Interface mutations in a minibinder against an archaeal oxidoreductase-like protein

The starting design is a 92-residue minibinder that lays a four-stranded sheet against a mostly helical surface of its target, an NADH:ubiquinone oxidoreductase-like 20kDa subunit domain-containing protein from unclassified Candidatus Bathyarchaeota. Every structure and effect described here is computed, and none rests on a binding measurement.

Target sequence: MARILLIGLAGDSGCQVASLGLHEALVEILAANEPVYAPTLIDAKEIPADIDVALVEGGIRNTHEEEVIKEIREKSKVVIALGACAAFGGIPGLANLRDGGQLMELIYSNHRGTDRGTIPTHLESLPEQHPIKHFVKVDYTIPGCPPEVTDIAGTLTSLLGGKEPPVNMTQVCDDCPRKRLGEYDVNLKRIHEDIPDPDRCLLEQGYFCMGPATMGGCGAPCPQSGNTCEGCRGKCLEVDDQGLAMIDAMTGLLTQLREGFDPNTYSGMLYRFTYAESMISELARRK

Starting binder sequence: GPEEPSDEEYEEIEEMGEEALEEMEEEGKISEDEKEEVIEKLENGEASIFLLKGGSRYIFIVLEDDGRARIYVFRIDDDRGVALFVMTHPNR

The two are predicted to dock like this:
């Protein structure tokens, strides 16, 4: 029997943690153990001591969330980053391309009807959105936006059984049923510009698919439905940076583009979920 | 993570970076003026160079540009820098 904390840190993600307890695949695991902190209550409750496994959803954007994650780390044997925001920063991490002060001014200045003036000092926003690993050691990551329930159940089952969770060494392309012919269109396209062949690799047809640089295990549902992979599962385990890995994959798979490839134009696609953890953002912070 | 080159490596890595910038300019990815600016800043210490070691090796040239960081990224292939991209990020 293990004490399992379920908690959402970012306001945008808190509802997802609450609904995890309703999934049938997880109900049996939680019922056989001791779920310690339910995310459905926002009361001023203390984080319980002696947590065996903490499942933490959401990124960190303010000093209160930073304090909470540090307390969770102190009180937990195992900390798991659940979902793209907790693991990599997620889509909100793209806001890190903007000045943090400008973002705070936009938020607080535009609430004129109910605001009492200045930015609250006790809820001071951080300059950037961060994954939880920016502040504390994270033992495991369950990627995705949203994460797959089967990944959550599998990870918990392994850990509660005293085993390491399985390591996924695949990429999304390994799950993708589309055919790869090794022949590439020399022009990049947007999805709506042409009707793609339903059976052929989207990247080969010129659609910017992040599959080659994205951790597999989701079953490639986006390409199967005619949409490019957006990279929500983050980088593969043995690469250092998702965007760099994708550019390397393109260099080895594509001939020189007729118009030229400008990574700045595609930075929002290369790093849609992982900008906050990227080596680019790390180096910029060193200035 | 990325680290500054050792004193023994520095000149070699800087030369690879400058050669990659030359190729980037020849390919039309940056202007001659931008190339010369970056090289001058490297030589006078206004730009920093970093190396990521591992399976694939990368060179990063980082400089400040009008309140933002401008970062040039190159991969090392067979002792050559292969230009990948340039990105800007707000300084903190």

The interface is largely nonpolar. Binder residues F50, F60, I71, F85 and M87 cover a patch that includes target L244, I247, Y275, I280 and L283. At one edge, binder Y58 and R75 make polar contacts with target D248, and at another, binder H89 hydrogen-bonds to target E128 and Y275. Each round mutates the parent sequence, meaning the best binder so far.

Round 1 tests P2→D + L52→G, and predicted affinity falls sharply. In the parent, binder P2 rests against target M279 and L283 and hydrogen-bonds through its backbone to target R286, while binder L52 touches target D240 and M279. The variant has no reliable placement on the target. Losing nonpolar cover around M279 is a plausible cause, but the two mutations cannot be separated here, and neither is kept.

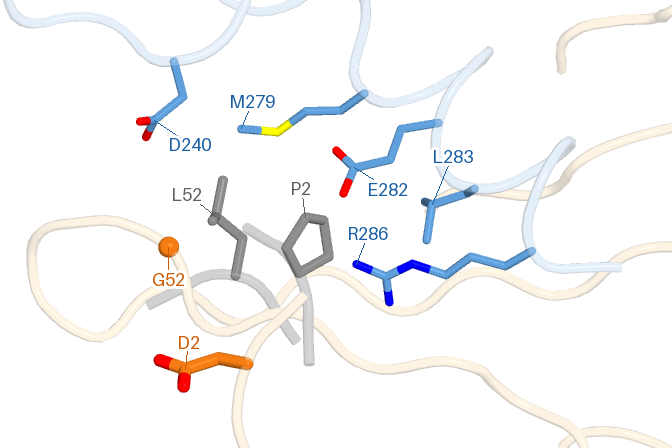
P2→D + L52→G overlaid on the parent's pose near target D240, M279, L283 and R286, with old side chains in gray, new ones in orange and target residues in blue. Only one of the repeated predictions is pictured each time, with dashes for its possible hydrogen bonds; a bond that most other predictions lack is treated as absent in the text.

In round 2, G54→T is predicted to impair binding severely. Binder G54 lies in a loop with no lasting target contact, and the variant's binding mode is uncertain, so contacts do not explain the result. A β-branched residue may restrict the loop in this particular sequence. The parent is unchanged.

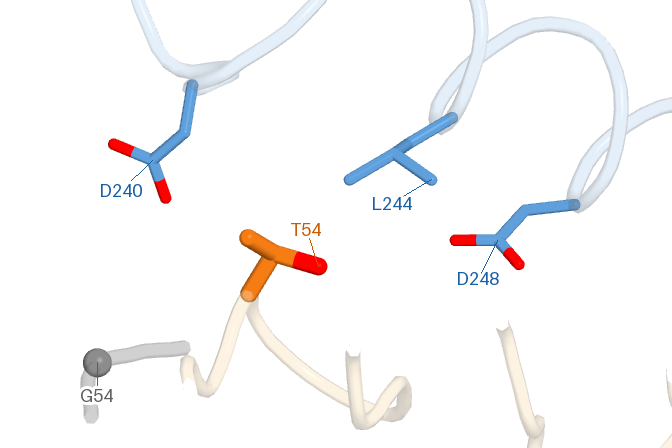
G54→T overlaid on the parent's pose, with target D240, L244 and D248.

Round 3, P2→N + Y58→V, comes out far behind in the prediction. Besides replacing the proline, it removes the ring of binder Y58, on the second strand, which lies against target L244 and hydrogen-bonds to target D248. Valine has less reach and no hydroxyl. No dependable complex emerges, and either mutation could be responsible, so both are dropped.

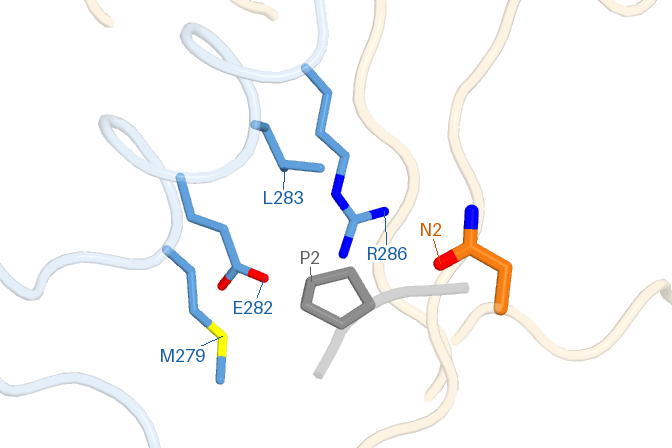
P2→N superimposed on the parent's pose, beside target M279, E282, L283 and R286.

With M87→K in round 4, the modelled interaction gets much weaker. Binder M87, on the fourth strand, sits among target S267, Y271, Y275 and I280, whereas the lysine variant cannot be placed with confidence. Lysine is similarly long and flexible, but burying its charge in this largely nonpolar pocket is probably costly. Methionine stays.

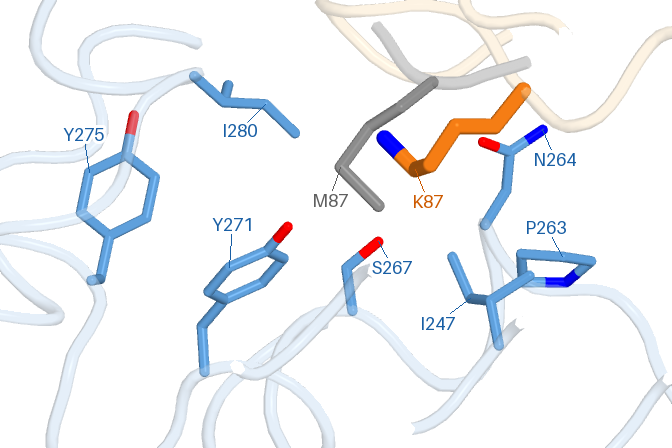
M87→K among target residues including S267, Y271, Y275 and I280.

Round 5 introduces F50→Y, and predicted affinity rises. On the binder's first strand, either ring lies against target L283 and R286. Elsewhere, binder N91 gains contact with target K287, binder R68 loses its hydrogen bond to the backbone of target L97, and binder H89 parts from target S281. Tyrosine may suit a site bordered by both a leucine and an arginine, although no new hydrogen bond from its hydroxyl accounts for the gain. F50→Y enters the parent sequence.

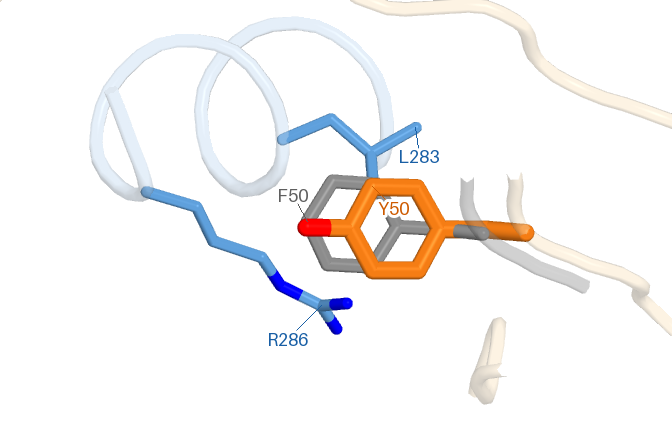
F50→Y beside target L283 and R286.

In round 6, V62→I is predicted to be damaging. Binder V62, on the second strand, touches target K287, while isoleucine meets target L283 instead. Some packing is gained elsewhere, but the hydrogen bonds from binder P2 to target R286 and from binder R75 to target T251 disappear. The extra carbon may shift the sheet at a spot that is already well filled. Valine is retained.

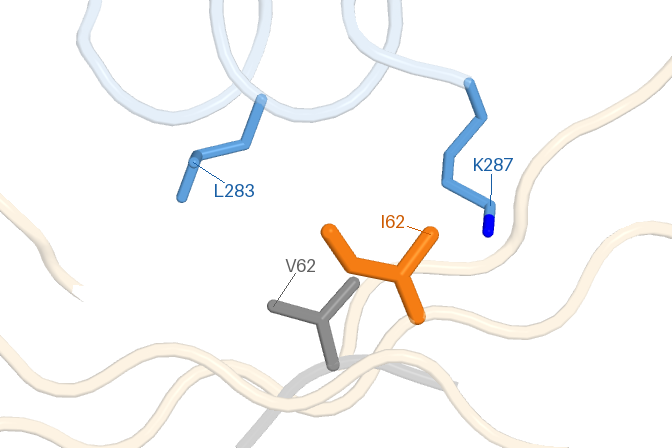
V62→I with target L283 and K287.

A69→V, in round 7, comes out ahead in the prediction. Binder A69 faces target A284 from the third strand, and valine keeps that contact while reaching target K287. Binder H89 regains target S281, and binder N91 loses its packing against K287. Valine suits a strand and probably fills the space opposite the small target alanine more fully. It is carried forward with Y50.

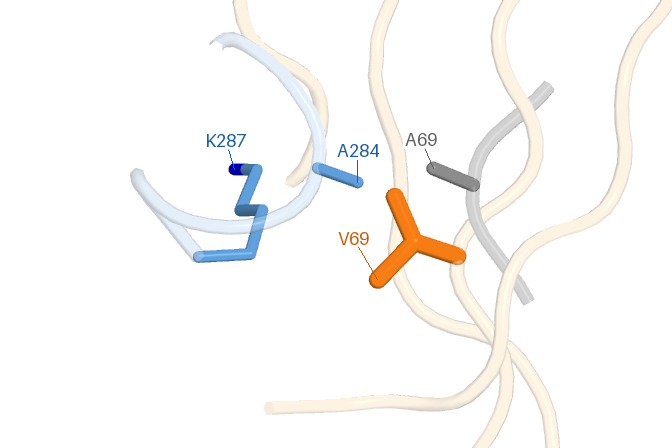
A69→V with target A284 and K287.

Round 8 tests E27→V, which leaves predicted affinity about the same. At this position in the binder's first helix, neither side chain holds a persistent target contact in this comparison, consistent with the lack of effect. The parent keeps glutamate.

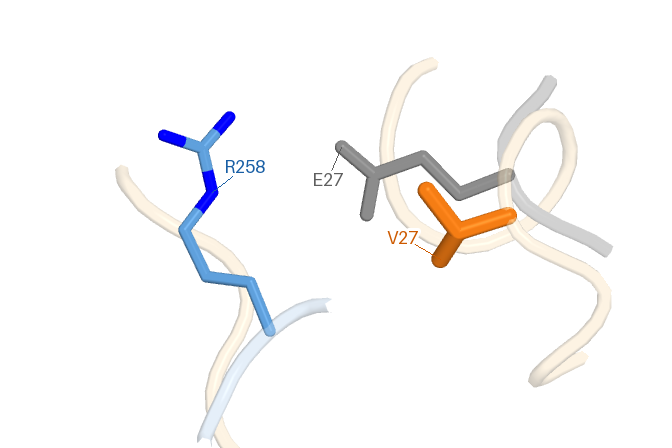
E27→V shown with target R258.

In round 9, L52→G alone makes the modelled interaction weaker. Binder L52, on the first strand, covers target M279, whereas glycine only grazes target D248. Binder Y50 and F60 now meet M279, but binder P2 loses its hold on target M279, L283 and R286. The leucine thus seems both to supply nonpolar surface and to help seat the binder's N terminus, and it remains in the parent.

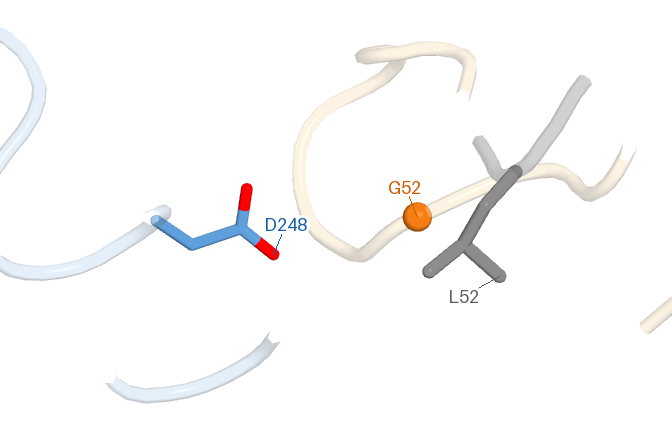
L52→G near target D248, with the parent binder overlaid on the variant's pose.

Round 10 combines Y58→N + F60→I, and predicted affinity falls. Binder Y58 both packs against and hydrogen-bonds to target L244 and D248, while asparagine retains only the packing with L244. Binder F60 spans target L244, I280 and L283, while isoleucine reaches only L283. The smaller side chains probably leave this surface underfilled, though the share of each is unknown. Neither is adopted.

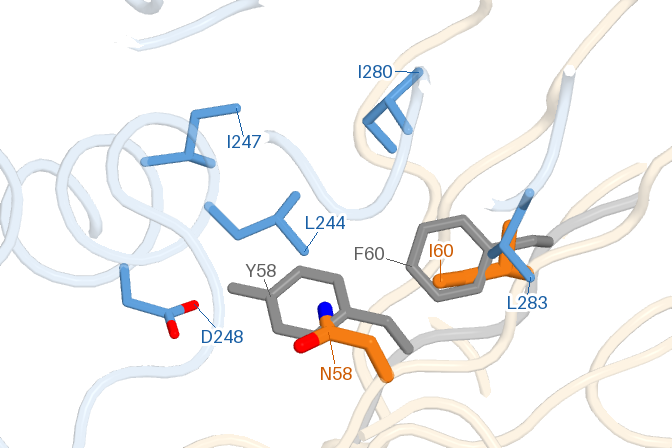
Y58→N + F60→I with target L244, I247, D248, I280 and L283.

In round 11, Y58→F + G67→D is predicted to improve binding. Binder F58 still lies against target L244 and D248 without the tyrosine's hydrogen bonds, which suggests that the ring matters more than the hydroxyl. Binder position 67 is in a loop and makes no regular target contact as either residue, so any effect there is presumably indirect. Binder S48, V62 and V69 all lose contact with target K287. These changes do not readily explain the gain, and neither mutation can be credited alone. Both join the parent sequence.

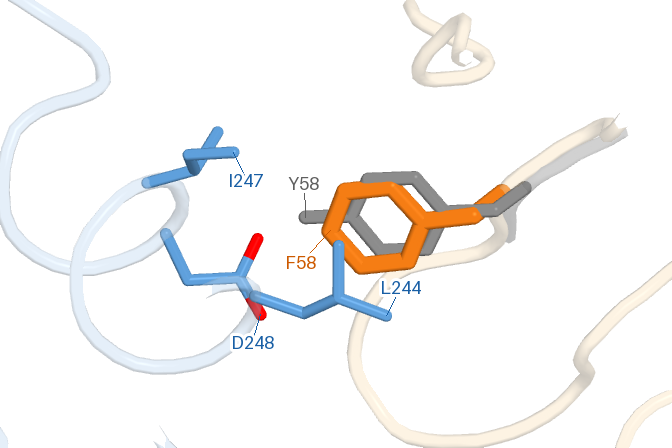
Y58→F with target L244, I247 and D248.

Round 12 applies G54→T to the current parent, and it is predicted to be tolerated, with essentially no change. Where glycine had no stable contact, binder T54 hydrogen-bonds to target D240. Binder F85 and V86 also engage target N264, while binder M87 loses target S267. The contrast with round 2 suggests that the cost of threonine depends on the rest of the binder, with the intervening mutations perhaps buffering a change in the loop. The mutation is not kept.

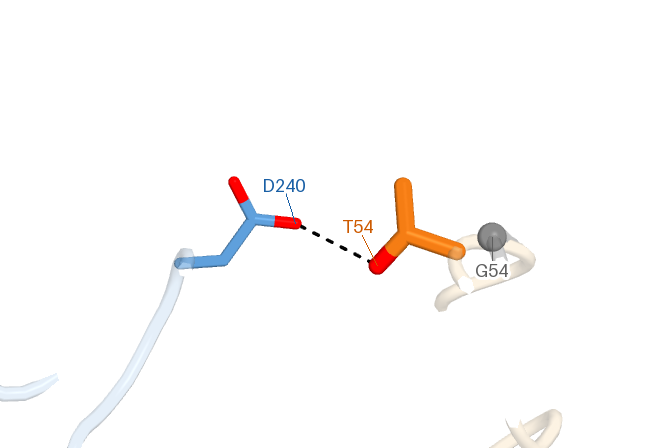
G54→T beside target D240.

With P2→D + P90→R in round 13, predicted affinity falls steeply. Binder D2 keeps none of the proline's contacts with target M279, L283 and R286. On the fourth strand, binder P90 rests on target L97 and R98, whereas arginine instead packs against target N96 and forms backbone hydrogen bonds with it. Binder H89 loses its hydrogen bond to target E128, and binder R68 comes close to the like charge of target R98. Both ends of the binder appear disturbed, so either mutation may contribute. The prolines stay.

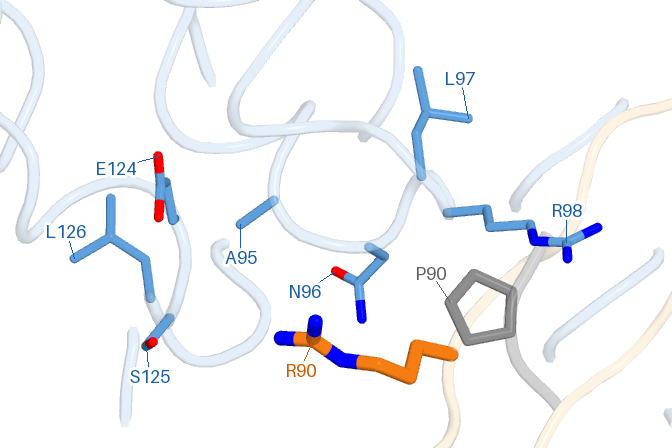
P90→R with target residues including A95, N96, L97 and R98.

Round 14, K29→I, comes out about level in the prediction. Binder K29 sits in a loop and only brushes target R258 and F261, and isoleucine makes no sustained contact. The position appears peripheral, and the parent is unchanged.

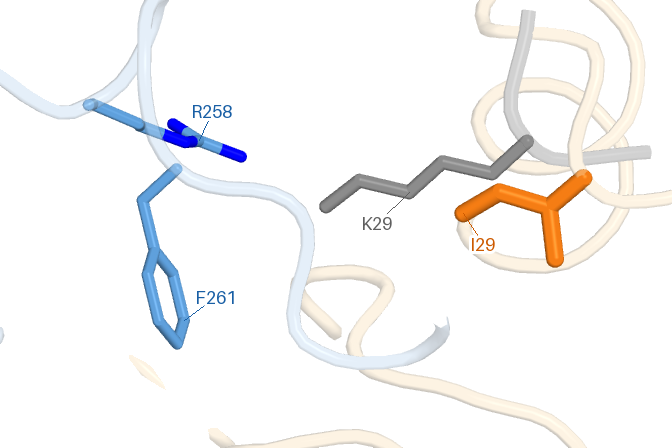
K29→I shown with target R258 and F261.

The best design overall is the one from round 11, carrying F50→Y + Y58→F + G67→D + A69→V. It comes out far ahead of the starting design in the prediction, and its interface is modelled with confidence.

Final binder sequence: GPEEPSDEEYEEIEEMGEEALEEMEEEGKISEDEKEEVIEKLENGEASIYLLKGGSRFIFIVLEDDDRVRIYVFRIDDDRGVALFVMTHPNR

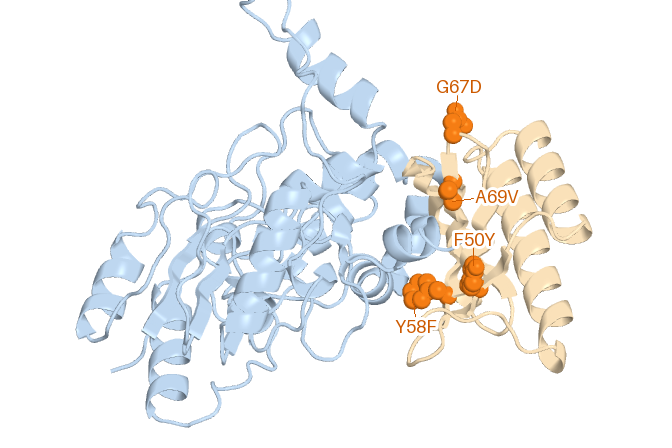
The whole final complex, with the target in pale blue, the binder in pale orange and the side chains that differ from the start as orange spheres.

Against this target, the predictions favor a sheet with a closely fitted nonpolar face. Aromatic rings suit binder positions 50, 58 and 60, with tyrosine at 50 beside target L283 and R286, and phenylalanines at 58 and 60 over target L244. Leucine is favored at binder 52 to cover target M279, valine at 69 opposite target A284, and methionine at 87 beside target Y275 and I280. Binder I71, L84, F85 and H89 also carry the modelled interface, although none is varied. Around the rim, the final model pairs opposite charges: binder E23 and E27 with target R258, binder E64 with target K287, and binder R92 with target E128. Of these only E27 is tested, and it appears dispensable.

The predictions disfavor lysine at binder 87, glycine at 52, isoleucine at 62 and shrinking 58 and 60 together. They also support keeping the prolines at binder 2 and 90, though that evidence comes only from paired mutations. Glycine is the safer choice at binder 54, where threonine is predicted to be neutral in one background and severely damaging in another.